Nanobody variants against a CP12 domain-containing protein

The target was a CP12 domain-containing protein from Synechococcales, possibly one domain of a longer chain. Its site comprised several helical segments and a C-terminal loop.

Target sequence: MATIGDQLQTYRTALAEAQAKGDQAIARKIEQQIKDLEDFQQRHPDEAVAPSPLEVFCDLNPSDINCLVYDD

Starting nanobody: EVQLVESGGGLVQPGGSLRLSCAASGRTDLILTMAWYRQAPGKGRELVAGINFRGSTDYADSVKGRFTISRDNAKNTLYLQMNSLRPEDTAVYYCVAVALRSVGDVVLYGDPTEYWGQGTLVTVSS

Modelled complex:
Amino acid sequence: MATIGDQLQTYRTALAEAQAKGDQAIARKIEQQIKDLEDFQQRHPDEAVAPSPLEVFCDLNPSDINCLVYDD
Amino acid sequence: EVQLVESGGGLVQPGGSLRLSCAASGRTDLILTMAWYRQAPGKGRELVAGINFRGSTDYADSVKGRFTISRDNAKNTLYLQMNSLRPEDTAVYYCVAVALRSVGDVVLYGDPTEYWGQGTLVTVSS
Repeated sequence: MATIGDQLQTYRTALAEAQAKGDQAIARKIEQQIKDLEDFQQRHPDEAVAPSPLEVFCDLNPSDINCLVYDD
Repeated sequence: EVQLVESGGGLVQPGGSLRLSCAASGRTDLILTMAWYRQAPGKGRELVAGINFRGSTDYADSVKGRFTISRDNAKNTLYLQMNSLRPEDTAVYYCVAVALRSVGDVVLYGDPTEYWGQGTLVTVSS
């Protein structure tokens, strides 16, 4: 069972690889993903298990149409 | 990263029923929403029905009460049950998935994109 810390380590390793290749567009995207997951961790300090990517997206974008729940 | 294959289209008489299927493969764990769009001859594509990963559904007014969208998460298959079909329902029906992208093992939380199938033709005619 992956923790948020395990996921962050995976992303930091991927960031270092993108930086070493000089791929700054991918590096910036990975940096943002790390920040988003760290921000999730700060908002949910009692959650040790890494959230699904879909739940992180919806936590960041609660009004996104893909995240809405309708009564009908 | 996501592939969609539609099936189930065909010729049906008015008042009849038809069930469309869409098999999803690839990174299906990243799919936020699946939907059916349709395009009648000479017209633009229009949303028919959608279902998001939380199970919430939305329908075009023209199909409410007649069409039912559903998704089998175990099979990664989207369905559209079409009842009480009318000639106006004649169109190419497209399966669409909105999914998060990834770069290797890293999921890009802010960059959903759309994936489209090839379409399946439904003809409603006497």

All structures and binding outcomes here were predicted by computation, and none was measured. Numbering runs sequentially along each chain, without an antibody scheme. Each variant was made by mutating the template, the best binder so far.

Initially, the binder's CDR2 lay along target N66 to Y70, its CDR1 met target P53, L54, F57 and N66, and its CDR3 spread from target P53 and F57 to Y11, I26, K29 and Q33.

S56A, L100D, V103L and G110L: a far worse predicted binder. No reliable pose emerged. Binder L100 had rested on target P53, L54 and F57, where a charge would probably be costly to bury, and alanine lacks the hydroxyl of binder S56, which had hydrogen-bonded to the target Y70 backbone. Neither effect was isolated.

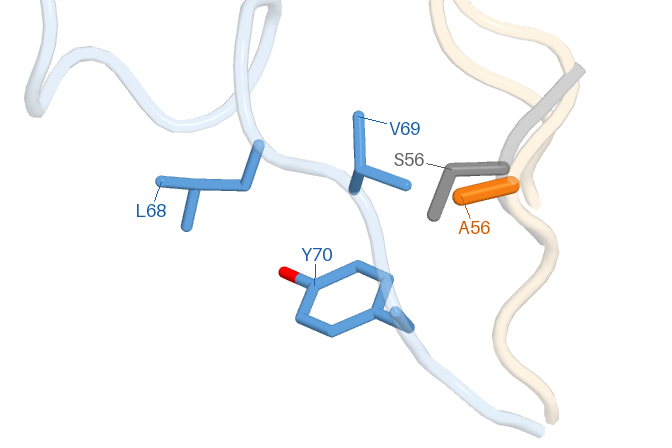
S56A overlaid on the template's pose near target L68, V69 and Y70, with the old side chain gray, the new one orange and target residues blue. Throughout, dashed lines are the polar contacts of just the one model drawn; the text follows the consensus of the predictions, so the two can differ.

The D29L, V106Y, L108T and Y109Q variant, set against the template, was a weaker predicted binder. Its placement was uncertain. Binder Y109 had contacted target Y11, Q33, P53 and V56, and binder L108 had lain against target K29 and Q33, so smaller polar replacements may have covered these helices poorly.

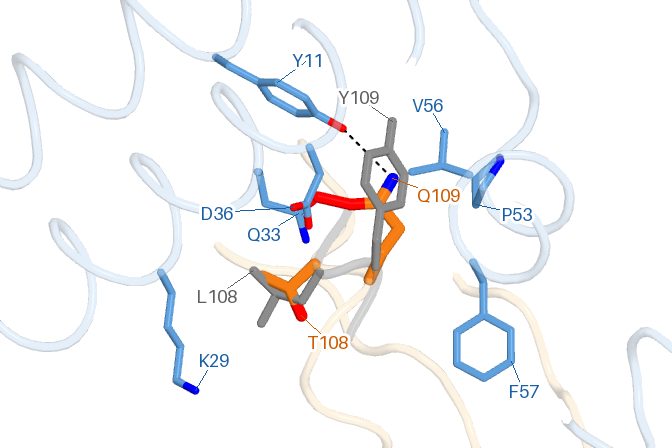
Y109Q and L108T with target Y11, K29, Q33, P53 and V56.

The modelled interaction between the target and the D58N variant was essentially unaffected. Neither aspartate nor asparagine held a steady target contact from this CDR2 position.

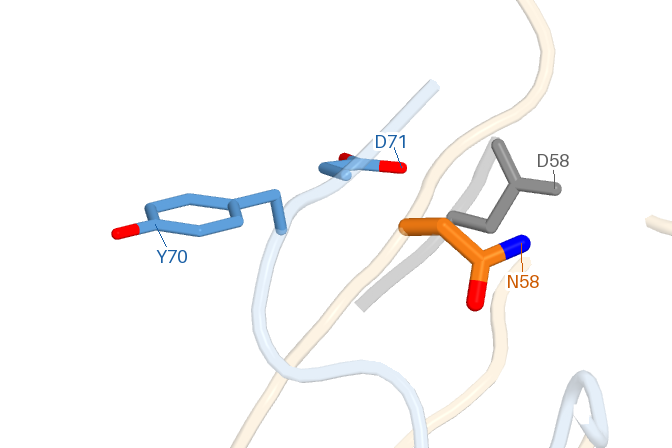
D58N with target Y70 and D71.

For V107T, the prediction was about the same binding. Threonine, similar to valine in shape, kept this CDR3 position's contact with target P53 and its backbone hydrogen bond to target Q33. Binder Y109 gained contact with target D36, while binder D111 lost its salt bridge to target K29.

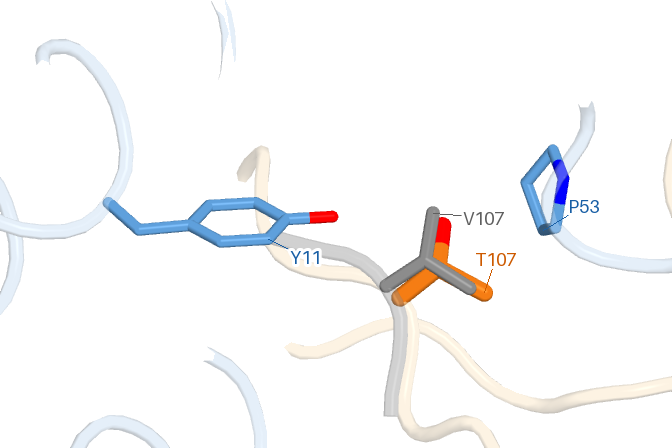
V107T with target Y11 and P53.

Binding was computed for V106M, which neither helped nor hurt. The longer CDR3 side chain still met target Y11 and also reached I30. Target Y11 exchanged a hydrogen bond with binder Y109 for one with the binder V107 backbone, and the salt bridge to target K29 disappeared, so gains and losses may have cancelled.

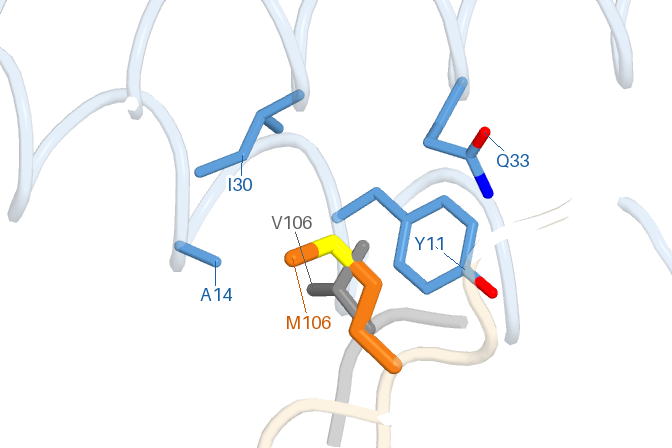
V106M with target Y11, A14, I30 and Q33.

D111Y: no real change in predicted binding. The CDR3 salt bridge to target K29 gave way to a glancing contact, and binder V107 lost its backbone hydrogen bond to target Q33. Neither bond appeared essential.

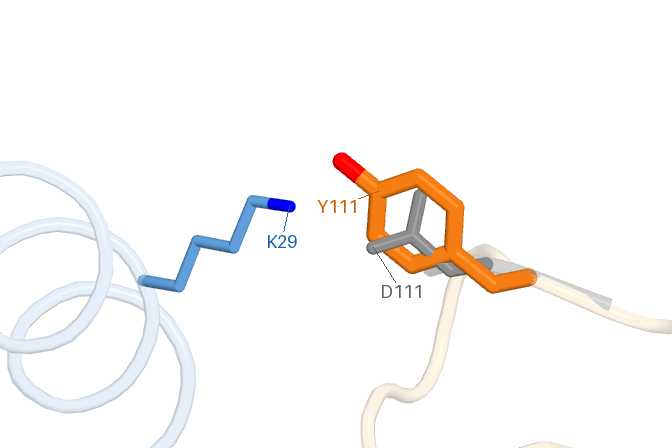
D111Y with target K29.

The L30Y, N52G, V107Y and Y109F variant was expected to bind more weakly than the template. It could not be placed with confidence. Glycine removed the binder N52 amide that had bonded to the backbone of target N66 and L68, and phenylalanine lacked the hydroxyl for bonding to target Y11. Either loss, or the two bulky new tyrosines, could have mattered.

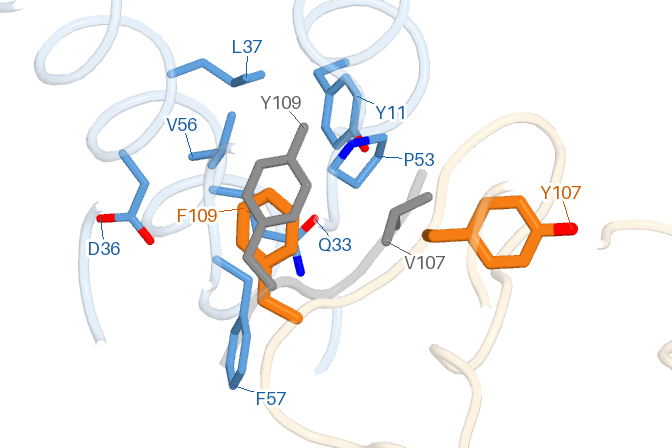
Y109F and V107Y with target Y11, Q33, P53 and V56.

With S56I, T57I, G110S and P112L, the predicted interaction benefited, and this variant became the template. Binder I56 traded serine's hydrogen bond for packing against target L68, V69 and Y70, a hydrophobic stretch suited to isoleucine. Binder L112 kept proline's contact with target F57, whereas binder S110 only grazed the target and I57 had no steady partner. Position 56 offered the likeliest explanation, but was not tested alone.

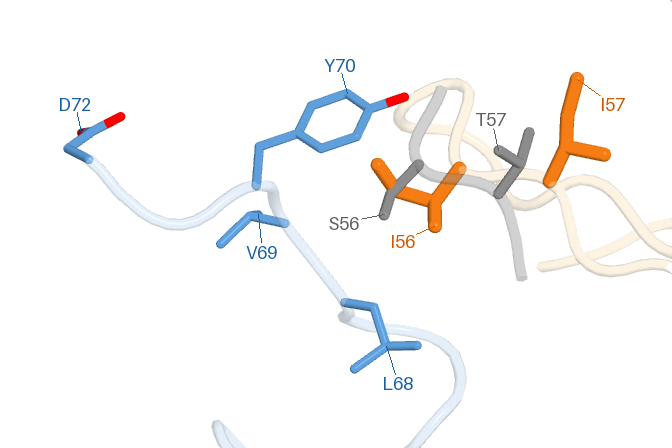
S56I and T57I with target L68, V69, Y70 and D72.

D105M came out with about the same predicted binding. The CDR3 aspartate had lacked a steady contact, and methionine merely brushed target T10.

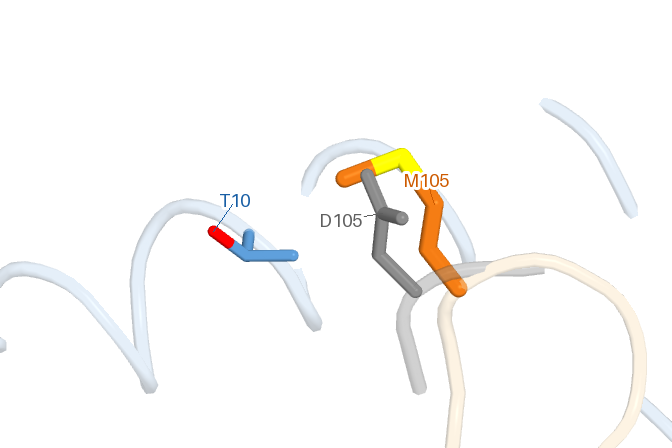
D105M with target T10.

Binding was modelled for V98G, V103F, V106G and Y109F, which together hurt it greatly. No dependable pose was found. Glycine removed the binder V106 side chain from target Y11, and binder Y109, hydrogen-bonded to that same residue, lost its hydroxyl. Two new glycines may also have loosened CDR3.

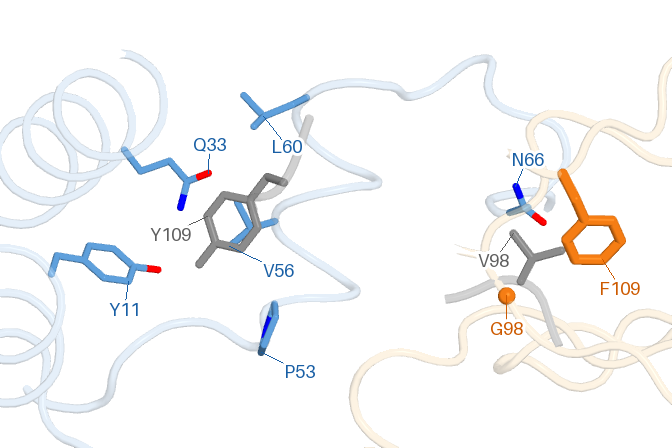
Y109F and V98G overlaid on the template's pose, with target Y11, Q33, P53 and N66.

R54I: a worse predicted binder. In CDR2, arginine had formed a salt bridge with target E55, hydrogen-bonded to the target C67 backbone and lain against target C58 and V69. Isoleucine's side chain can make neither polar bond, and it ended up beside target Y11 and I30 in a different pose. The arginine therefore seemed to help orient the nanobody.

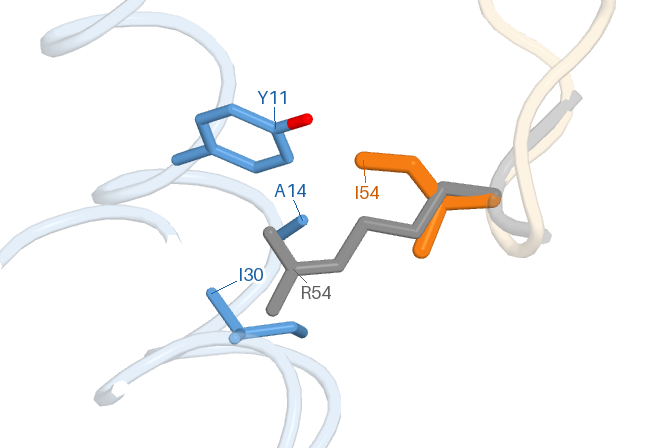
R54I with target Y11, A14 and I30, the template overlaid on the variant's pose.

The L30G variant, compared with the template, was a far stronger predicted binder and replaced it. The CDR1 leucine had only skimmed target P53 and L54, and glycine just skimmed the latter. The gains lay in CDR3: binder V98 met target N66, binder V103 met target I26, and binder Y109 hydrogen-bonded to target D36. Less bulk or a freer backbone may have let the loops settle more closely.

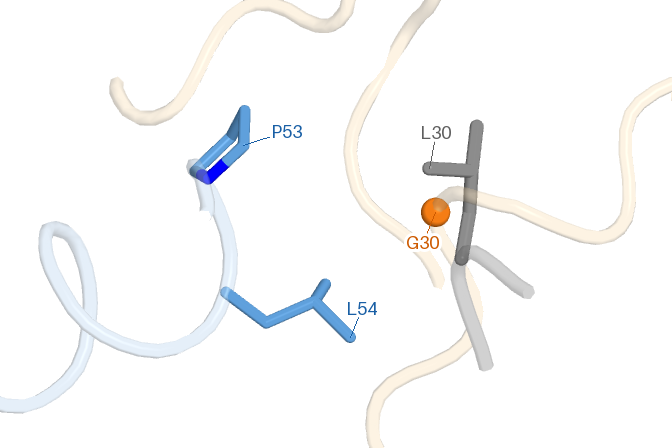
L30G with target P53 and L54.

The computed interaction with the I57V variant was largely unchanged. The shorter CDR2 side chain grazed target D71, where isoleucine had held no steady contact, and binder V98 lost its packing against target N66.

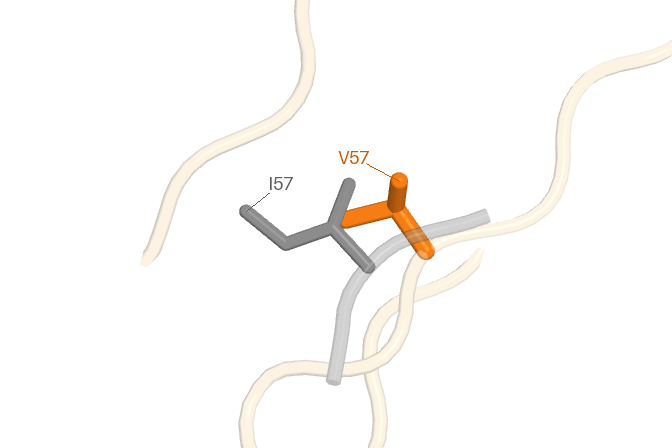
I57V, with no target residue near enough to draw.

D58N, made on the current template, was predicted to bind better and was carried forward. Aspartate had no steady partner, and asparagine only brushed target D72. Removing a negative charge near the target's acidic tail may have helped, but the contacts did not explain why the same mutation had earlier been neutral.

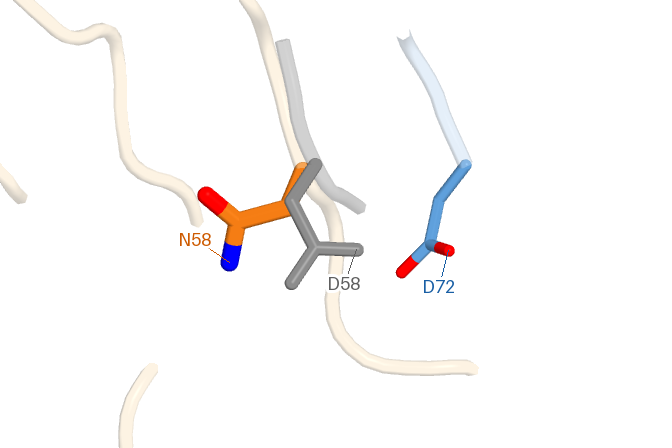
D58N with target D72.

Binding was computed for V98L, R101I, V106R and Y109L, which hurt it badly. Binder Y109 had engaged target Q33, D36, P53, V56, F57 and L60, whereas leucine sat against target K29 and I30. Binder L108 took over the contacts of V107, suggesting that CDR3 had slipped. A salt bridge from binder R106 to target E17 and removal of the like charge near target K29 did not compensate.

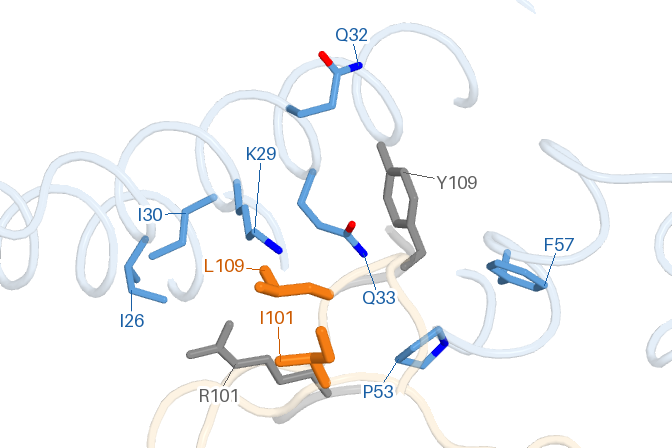
Y109L and R101I with target K29, I30, Q33, P53 and F57.

I56V, L108T, Y109P and L112Q: a far worse binder by prediction. The pose was unresolved. Proline removed the binder Y109 ring and backbone NH, while the other mutations reduced the hydrophobic surface facing target K29, F57 and L68 to Y70. Any of these could have contributed.

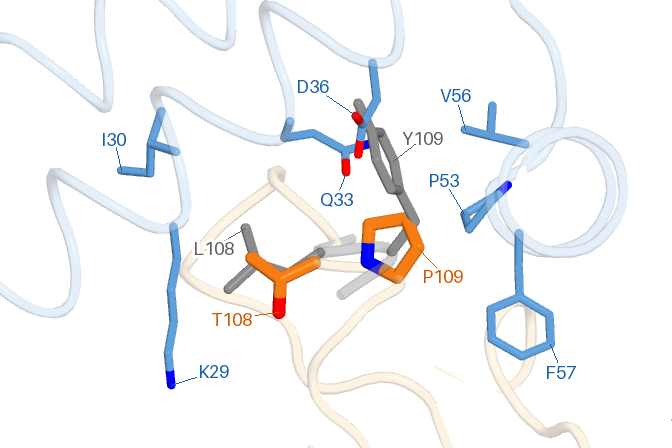
Y109P and L108T with target K29, Q33, D36, P53 and F57.

The D29F, I56S, I57T and V103Y variant was a weaker predicted binder than the template. Binder S56 regained its hydrogen bond to target Y70 but gave up the hydrophobic packing, consistent with a preference for isoleucine. Binder Y103 reached target A18, I26 and I30, yet binder L108 and D111 lost packing against target K29, as did binder Y109 against target P53. The larger ring may have displaced CDR3.

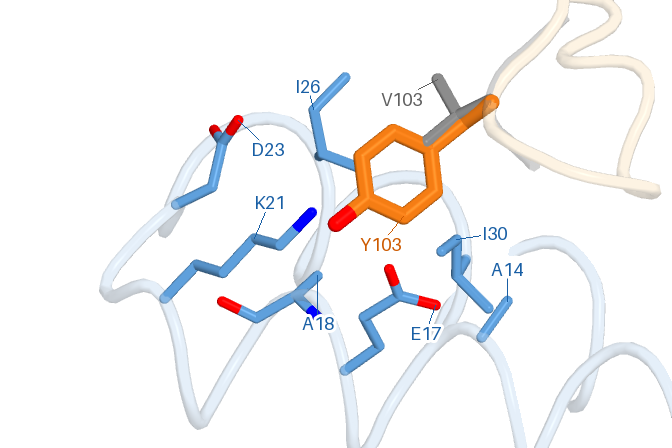
V103Y with target A18, I26 and I30.

With D29T, I31L, T33N and I56Y, the modelled interaction suffered. CDR1 contacts changed little, with binder N33 retaining the hydrogen bond to target N66. Binder Y56 kept target V69 but lost L68 and Y70, suggesting that a flat ring fitted this loop less well than a branched aliphatic chain.

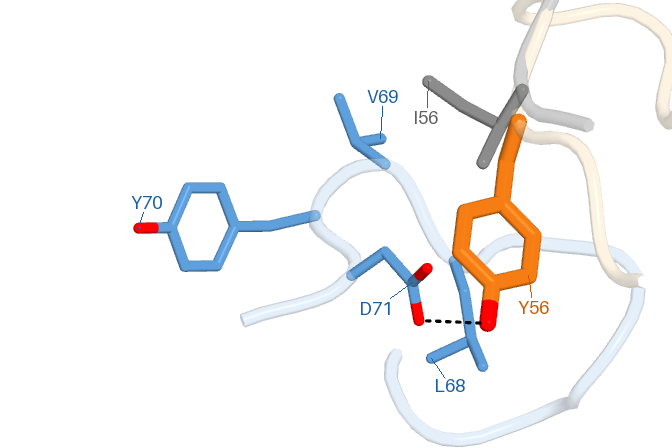
I56Y with target L68, V69, Y70 and D71.

The best design overall carried L30G, S56I, T57I, D58N, G110S and P112L. It had a confidently modelled interface and was predicted to bind far better than the start.

Final sequence: EVQLVESGGGLVQPGGSLRLSCAASGRTDGILTMAWYRQAPGKGRELVAGINFRGIINYADSVKGRFTISRDNAKNTLYLQMNSLRPEDTAVYYCVAVALRSVGDVVLYSDLTEYWGQGTLVTVSS

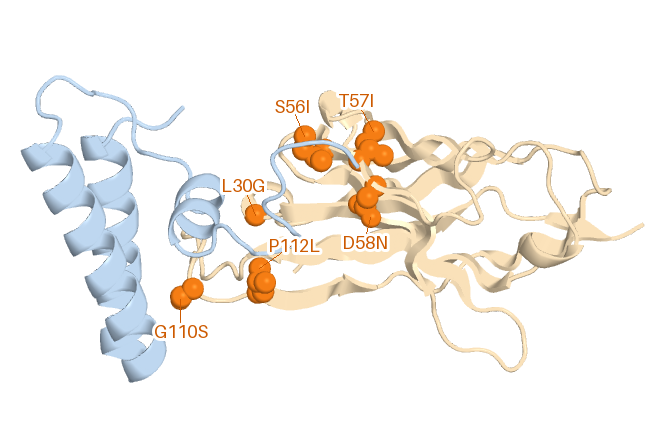
The final complex, with the target pale blue, the binder pale orange and side chains that differ from the start as orange spheres.

On the target's C-terminal loop, the predictions favored isoleucine at binder position 56 against target L68 to Y70, with binder R54 paired to nearby target E55 and binder T33 and N52 supplying hydrogen bonds. Glycine at binder position 30 helped, as did asparagine at 58 in the later template, despite little direct contact.

On the helices, they favored hydrophobic binder residues (L32, F53, L100 and L112) over the target patch around P53, L54 and F57, and tyrosine at binder position 109 spanning target Q33, D36 and P53. Every variant that replaced this tyrosine fared worse, though always alongside other mutations. The predictions argued against exchanging binder R54 for a hydrophobic residue and, less directly, against an acid at 100 or tyrosine at 56. Extra peripheral contacts from methionine at binder position 105 or 106 brought no predicted gain.